# Side-chain recognition between a nanobody and a YdhK family protein

The starting design is a 123-residue nanobody directed at a YdhK family protein from Bacilli. All structures and binding effects described here come from computation, not from experiment.

Target sequence: INEIEGNRKEYKKGDKVTLNADHMAGMKNSPATIVEIQKGPAYMVNYQPTNGGKQVTNHKWVAEDEIEKR

Starting nanobody: QVQLQESGGGLVQAGGSLRLSCAASGQTDSIIYVGWFRQAPGKEREFVALINWKKRKPYYADSVQGRFTISRDNAETTVYLQMNSLKPEDTAVYYCAAQAKLPYDPYQPKIYWGQGTQVTVSS

The predicted pose of the binder on its target:
Amino acid sequence: INEIEGNRKEYKKGDKVTLNADHMAGMKNSPATIVEIQKGPAYMVNYQPTNGGKQVTNHKWVAEDEIEKR
Amino acid sequence: QVQLQESGGGLVQAGGSLRLSCAASGQTDSIIYVGWFRQAPGKEREFVALINWKKRKPYYADSVQGRFTISRDNAETTVYLQMNSLKPEDTAVYYCAAQAKLPYDPYQPKIYWGQGTQVTVSS
Repeated sequence: INEIEGNRKEYKKGDKVTLNADHMAGMKNSPATIVEIQKGPAYMVNYQPTNGGKQVTNHKWVAEDEIEKR
Repeated sequence: QVQLQESGGGLVQAGGSLRLSCAASGQTDSIIYVGWFRQAPGKEREFVALINWKKRKPYYADSVQGRFTISRDNAETTVYLQMNSLKPEDTAVYYCAAQAKLPYDPYQPKIYWGQGTQVTVSS
């Protein structure tokens, strides 16, 4: 049986994503943009907190499985 | 605040193994991720591996996937990097880093870095 190779999604700089992590206040379900890729499944993002906080820029890090494409 | 101390670097022949340790102290309950990064002379620092502190879920750079394993013991605040099948291109200073929450900034974490430990892989 041939299994599909893992869940590498390989987001690119500029991709619009939704964060599925709650590391910080207002992060979960927030709209975000990929700013930088760390040669693997770790990313730097800009995101808009869902609780009305100011946009967060250059947040390091979120993991690939904490992101969904918008 | 979080303090990080790396250990376990050294000289090893290609094909060999090393185990790096990153001992974390201070406000370790604020840690979100711990990772390993490396920097060879004249190159930019690059991501090697990351582990979610609470979930202990690991993530790896493509260049080390299948050869390196990052882990954290349940009762300890030490993160390990088991490096197998080492190649000369793995030669670098390896840095431990922690992403941790700050009590006065609910939106931006702080990244704390260790001093680094040298890994040299000879052919």

Residues are numbered sequentially along each chain, without an antibody scheme. The binder's CDR1 meets the target's His23 and Glu66, while CDR2 lies against the short helix carrying Asp65. CDR3 reaches across target loops containing Met24, Pro49 and His59. The target's Trp61 rests among binder residues Phe37, Leu50, Gln99 and Ile111.

## Round 1: Tyr33Arg + Gln108Arg

In CDR1, Tyr33 touches the target's His23 and hydrogen-bonds to its Glu66. In CDR3, Gln108 meets target Val56 and the Thr57 backbone. At first pass, the pair is predicted to help binding, and it becomes the running best.

Arg33 forms a salt bridge with Glu66 and hydrogen-bonds to His23 and the target's Trp61 backbone, while Arg108 bonds to Thr57. Arginine's reach, charge and multiple donors plausibly suit this acidic, polar site, though the replacements are not tested separately.

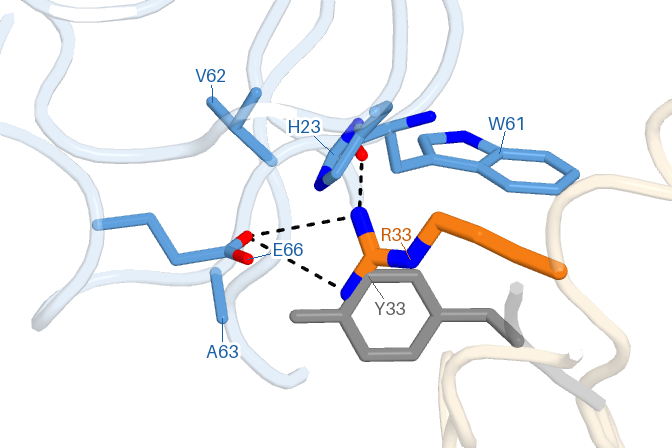
Tyr33Arg, with the old side chain gray, the new one orange, and target residues including His23, Trp61 and Glu66 blue. Each close-up shows one of several predicted models, with close polar atoms joined by dashes; some don't hold up in repeat predictions, and the text doesn't count them.

## Round 2: Tyr59Lys + Tyr107Phe

Tyr59 in CDR2 lies on target Ala63, Asp65 and Glu66, hydrogen-bonding to the last. Tyr107 in CDR3 covers target Pro49, Gly53 and Val56. Introduced together, the replacements impair predicted binding and are dropped.

Lys59 pairs with Asp65, but the binder's Arg33 loses its salt bridge, and Phe107 only grazes the target. A new ion pair may not repay disturbances nearby.

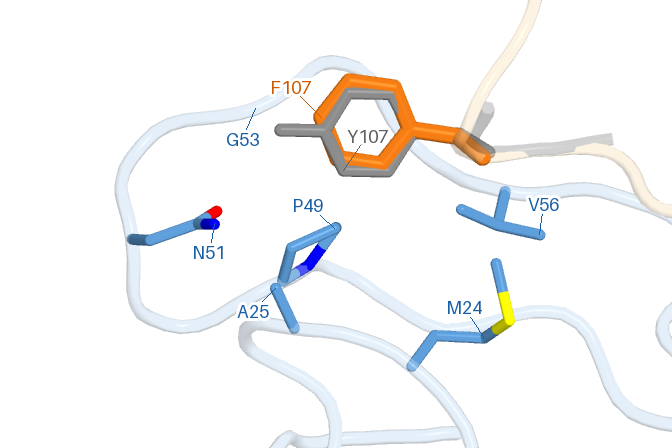
Tyr107Phe beside target Pro49, Asn51, Gly53 and Val56.

## Round 3: Tyr59Asn + Tyr107Phe

The same tyrosines change, one from the target's acidic helix and one from its Pro49 loop. Predicted affinity stays about the same, and the running best stands.

Asn59 hydrogen-bonds to target Asp65. Since Phe107 is common to both rounds, asparagine appears better tolerated than lysine at 59. The Arg33 salt bridge disappears here too, so its loss alone cannot explain round 2.

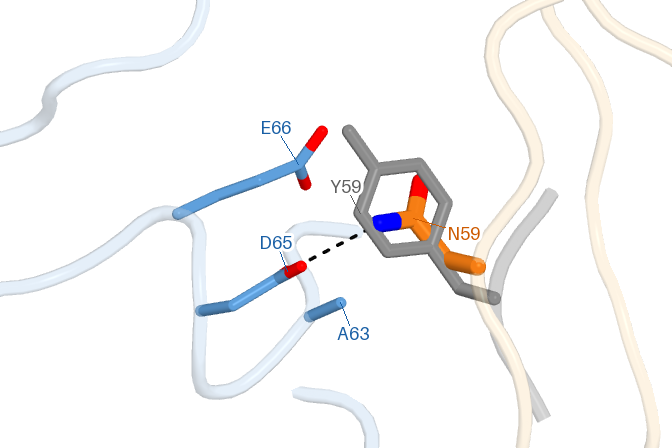
Tyr59Asn beside target Ala63, Asp65 and Glu66.

## Round 4: Arg33Tyr + Leu102Asp

Arg33 links target His23, Trp61 and Glu66, while Leu102 in CDR3 has no lasting contact. In the model, this pair seems to hurt binding, and it is set aside.

Tyr33 resumes its original contacts, and framework contacts with target Gln38 and Lys39 gained in round 1 vanish. Asp102 makes no steady contact, so losing arginine is the likelier cause.

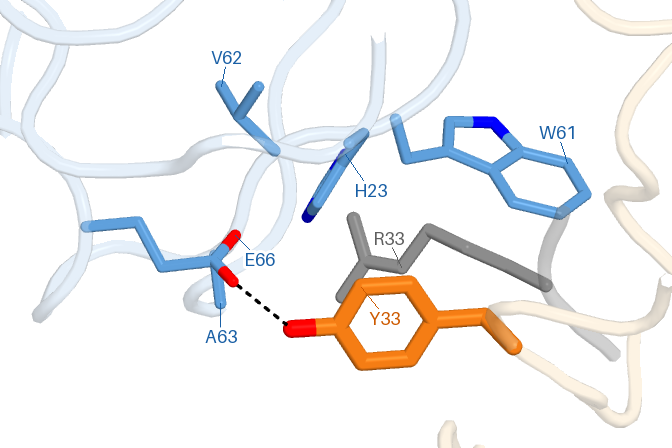
Arg33Tyr among target His23, Trp61 and Glu66.

## Round 5: Tyr107Leu + Arg108Leu

Tyr107 covers the target's Pro49 loop, and Arg108 hydrogen-bonds to its Thr57. When introduced, the leucines impair computed binding, and neither is kept.

Leu108 finds target Asn58, but Leu107 merely brushes Val56. A branched side chain may cover this loop less well than a flat ring.

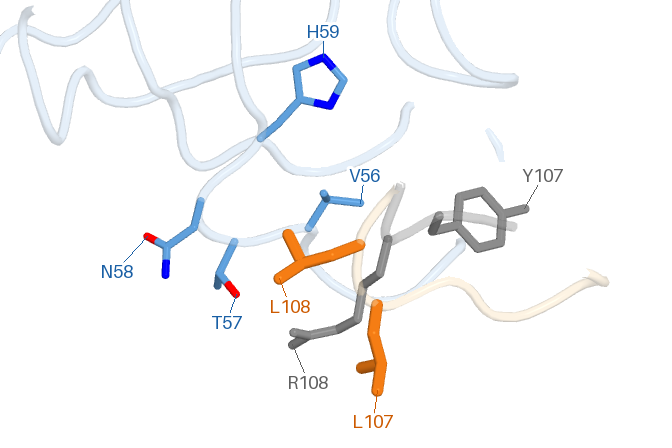
Tyr107Leu + Arg108Leu near target Val56, Thr57 and Asn58, with the old binder laid onto the new pose.

## Round 6: Asp29Phe + Pro109Ala

Asp29 in CDR1 makes no steady contact, and Pro109 in CDR3 rests on target His59. Predicted affinity rises sharply, giving a new running best.

Ala109 now sits against target Met24, while Phe29 still has no lasting partner. These contacts do not explain so large a gain. Removing proline's backbone constraint may let CDR3 settle differently, but either replacement could be responsible.

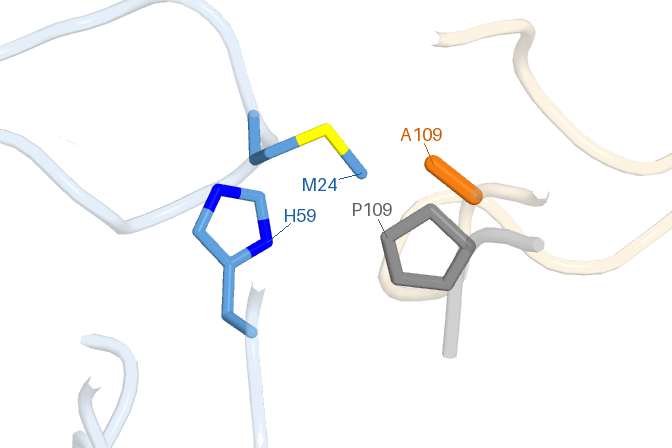
Pro109Ala beside target Met24 and His59.

## Round 7: Arg33Ser + Tyr59His

Both original residues engage the target's Glu66, Arg33 by a salt bridge and Tyr59 by a hydrogen bond. The modelled pair seems to hurt binding badly and is discarded.

The new histidine bonds to target Asp65 and Glu66, and the binder's Asn52 picks up His23 and Glu66. Ser33 holds nothing, however, suggesting that neighbors cannot substitute for arginine's charge and reach.

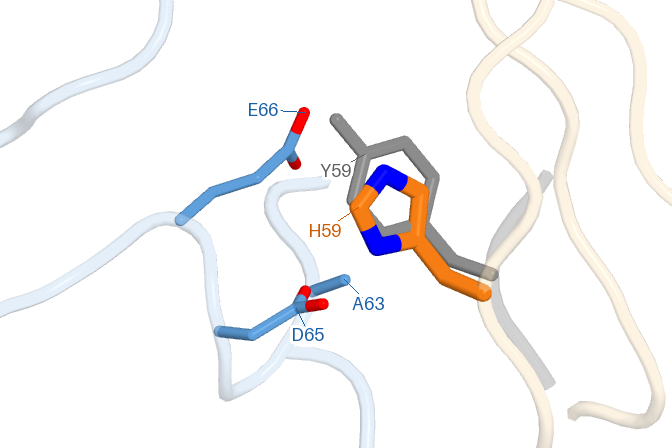
Tyr59His against target Ala63, Asp65 and Glu66.

## Round 8: Ile32Trp + Gln99Arg

Ile32 in CDR1 grazes target His23 and Met24. Gln99 in CDR3 hydrogen-bonds to target His59 and the Lys60 backbone. Together the replacements severely impair predicted binding and are not retained.

Trp32 makes broader contact, while Arg99 loses the His59 bond and lies against Lys60. Crowding by the indole, or repulsion between positive charges, could outweigh the added packing.

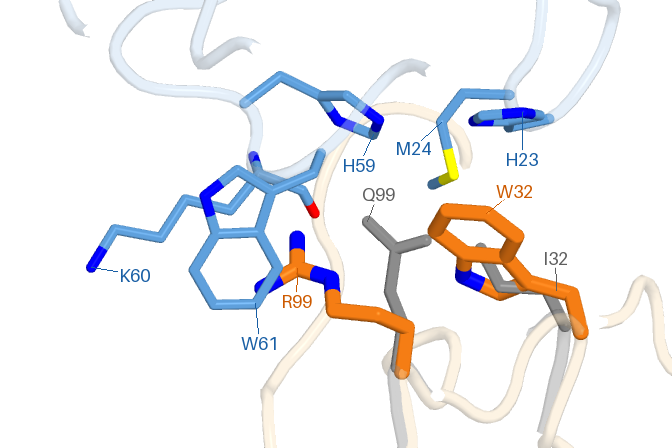
Ile32Trp + Gln99Arg near target His23, Met24, His59 and Lys60.

## Round 9: Ile32Val + Lys55His

Ile32 lightly touches the target's His23 loop, where Lys55 of CDR2 forms a salt bridge with Asp22. Predicted affinity is essentially unchanged, so the running best remains.

Val32 rests on His23, and His55 has no steady partner. Valine preserves isoleucine's branching near the backbone, and the lost salt bridge appears dispensable in this combination.

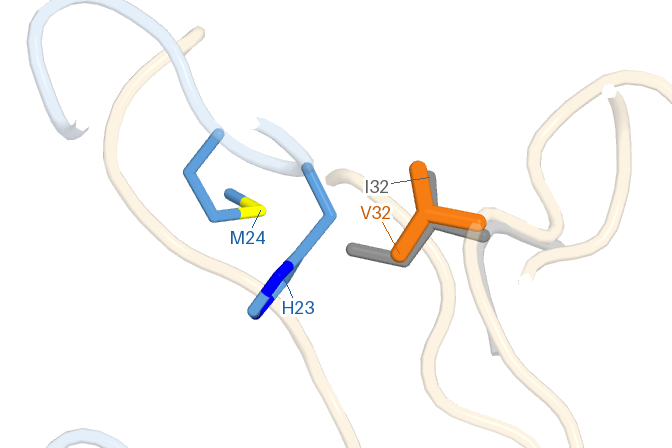
Ile32Val beside target His23 and Met24.

## Round 10: Ile32Leu + Asn52Tyr

Ile32 skims target His23 and Met24, and Asn52 in CDR2 just reaches target Glu66. The calculation suggests that this pair greatly hurts binding, and it is dropped.

Leu32 remains marginal, whereas Tyr52 hydrogen-bonds to His23 and Glu66. The binder's Phe47 leaves target Pro41, but the contacts hardly explain the decline. Tyrosine may crowd a site that Arg33 already serves.

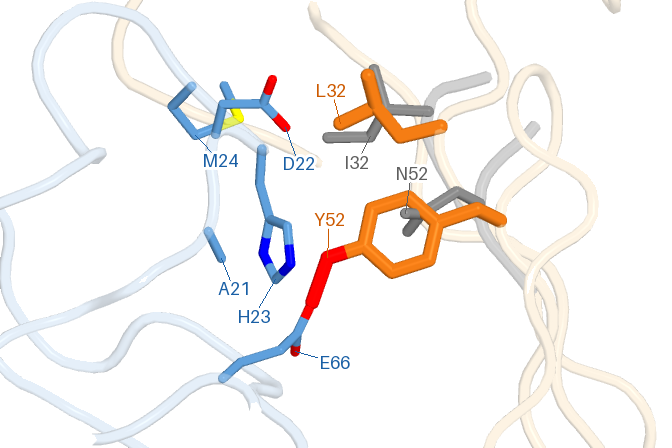
Ile32Leu + Asn52Tyr near target His23, Met24 and Glu66.

## Round 11: Tyr59Leu + Tyr107Asp

Tyr59 lies on the target's acidic helix. Tyr107 now spreads from target Ala25 across the Pro49 loop, hydrogen-bonding to Asn51. These replacements strongly impair predicted binding and are discarded.

No reliable pose emerges. Plausibly, leucine offers the acids no hydrogen bond, while aspartate puts a charge where a ring had packed.

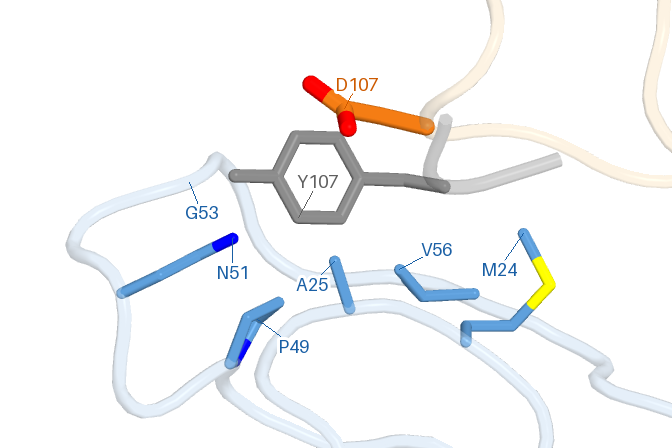
Tyr107Asp with target Ala25, Pro49, Asn51 and Gly53.

## Round 12: Ala97Tyr + Gln99Thr

At the base of CDR3, Ala97 has no lasting contact, while Gln99 bonds to target His59 and Lys60. Predicted affinity goes up, and this variant becomes the running best.

Tyr97 reaches the target's Trp61, whereas Thr99 gives up the hydrogen bonds and only brushes Lys60. Aromatic packing probably repays that loss, and the smaller threonine may make room for it.

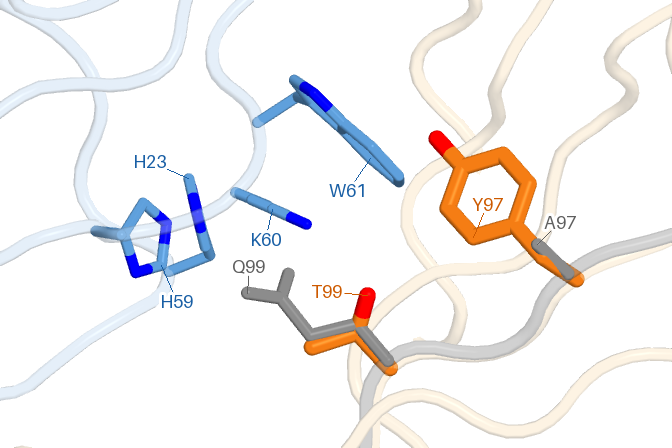
Ala97Tyr + Gln99Thr near target His59, Lys60 and Trp61.

## Round 13: Ile32His + Arg108Tyr

Ile32 now lies against target His23 and Met24, while Arg108 only grazes Met24. The pair seems, in the model, to hurt binding considerably and is set aside.

His32 bonds to the His23 backbone but leaves Met24, and Tyr108 stays peripheral. The binder's Ile111 also loses target Trp61, so weaker hydrophobic packing may be the cost.

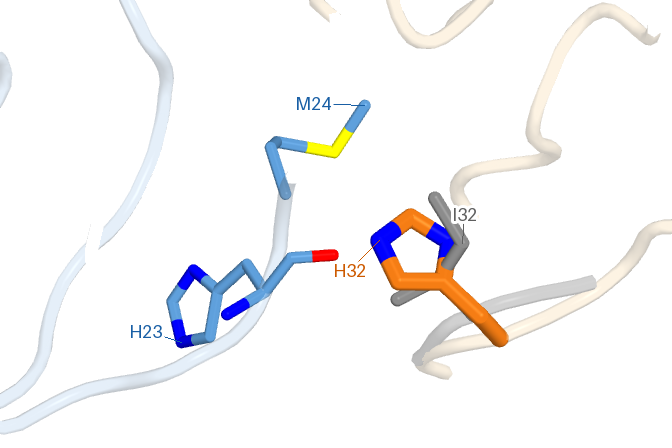
Ile32His beside target His23 and Met24.

## Round 14: Ile32Leu + Ile111Lys

Ile32 contacts the target's His23 and Met24, and Ile111 in CDR3 contacts its Lys60 and Trp61. Once introduced, the replacements greatly impair computed binding, and neither is kept.

The complex cannot be placed with confidence. Lysine would bring like charge to Lys60 and disturb packing around Trp61, although Leu32, also present in round 10, may contribute.

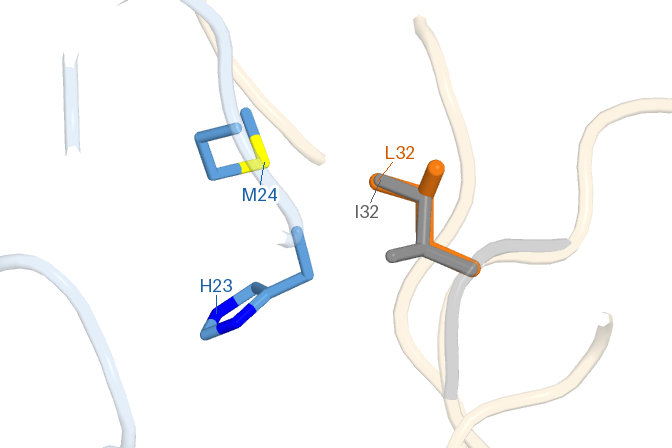
Ile32Leu near target His23 and Met24, with the variant laid onto the earlier design's pose.

## Round 15: Arg33His + Lys101Pro

Arg33 holds target His23, Trp61 and Glu66, while Lys101 in CDR3 has no steady partner. Predicted affinity falls steeply, and the running best is unchanged.

His33 keeps only His23, and Pro101 grazes target Met24. Shorter and mostly neutral, histidine probably cannot span the site, though proline may also strain the loop.

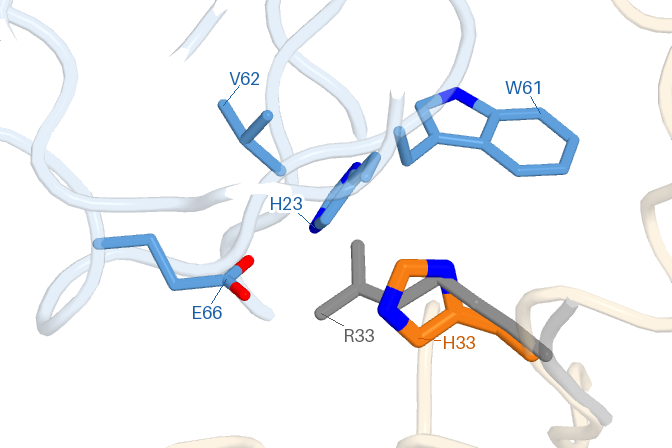
Arg33His among target His23, Trp61 and Glu66.

## Round 16: Pro106Lys + Tyr107Phe

Pro106 in CDR3 brushes target Met24 and Ala25, and Tyr107 covers the Pro49 loop, bonding to Asn51. The pair seems roughly neutral for predicted binding and is not adopted.

Lys106 rests on Ala25. Phe107 preserves the packing without the hydrogen bond, suggesting that the ring matters more than its hydroxyl.

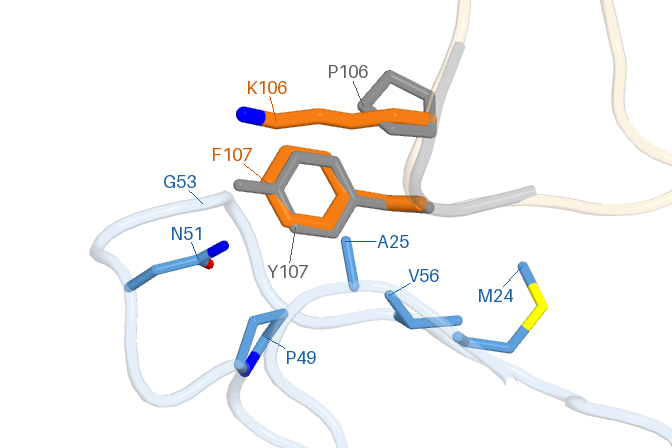
Pro106Lys + Tyr107Phe near target Ala25, Pro49, Asn51 and Gly53.

## Round 17: Tyr59Trp + Tyr107Gln

Tyr59 meets target Ala63, Asp65 and Glu66, while Tyr107 lies between Ala25 and the Pro49 loop. The replacements markedly impair predicted binding and are dropped.

No dependable pose is found. Glutamine removes the ring at 107, and tryptophan may be too bulky for the helix.

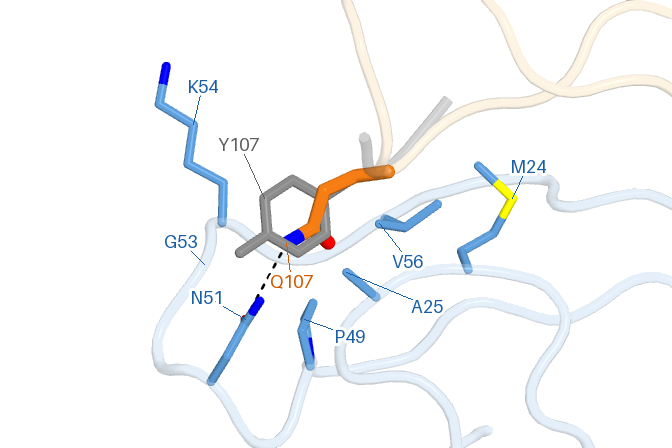
Tyr107Gln with target Ala25, Pro49, Asn51 and Gly53.

## Round 18: Arg33Ser + Tyr97Leu

Arg33 bonds to target His23, Glu66 and the backbone of Trp61, a residue that Tyr97 packs against. Predicted affinity drops heavily, so the running best stands.

Ser33 again holds nothing, Leu97 scarcely reaches Trp61, and the binder's Ile111 and Trp113 lose it too. The polar network and aromatic cluster apparently weaken together.

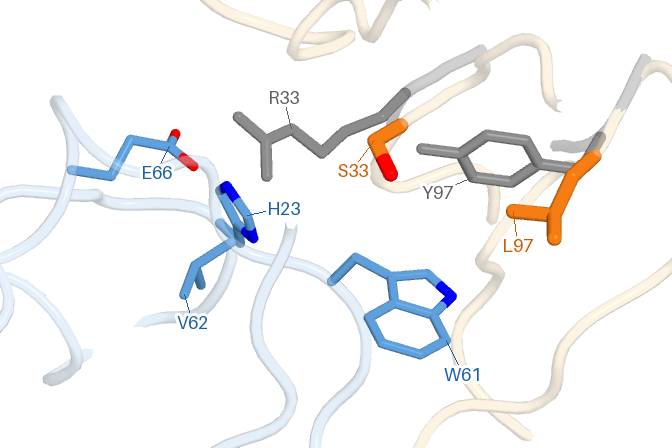
Arg33Ser + Tyr97Leu near target His23, Trp61 and Glu66.

## What the target asks of a binder

The best design overall comes from round 12 and carries Asp29Phe + Tyr33Arg + Ala97Tyr + Gln99Thr + Gln108Arg + Pro109Ala. Its modelled interface is confident, and it is predicted to bind far better than the start.

Final nanobody: QVQLQESGGGLVQAGGSLRLSCAASGQTFSIIRVGWFRQAPGKEREFVALINWKKRKPYYADSVQGRFTISRDNAETTVYLQMNSLKPEDTAVYYCYATAKLPYDPYRAKIYWGQGTQVTVSS

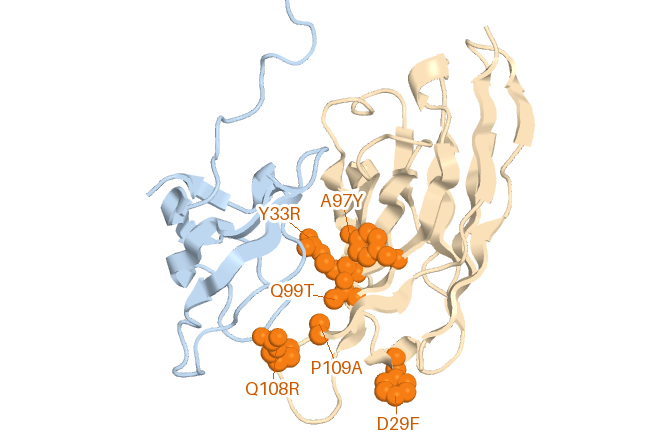
The final complex, with the target pale blue, the binder pale orange, and side chains that differ from the start as orange spheres.

The predictions favor arginine at binder position 33, long and charged enough to join the target's His23, Glu66 and Trp61 backbone. They favor hydrophobic packing around Trp61, supplied by the binder's Phe37, Tyr97, Ile111 and Trp113, and a tyrosine or phenylalanine ring at 107 over the target's Pro49 loop.

Position 59 suits tyrosine against the acidic helix, with asparagine tolerated on an earlier design, and position 32 suits isoleucine or valine. Phe29 and Ala109 are best kept together, since their shares of the largest gain are unresolved.

Because replacements always come in pairs, individual blame is inferred. With that caution, the predictions disfavor shortening Arg33, removing the ring at 107, adding bulk at 32 or 52, and placing positive charge at 99 or 111 beside the target's Lys60.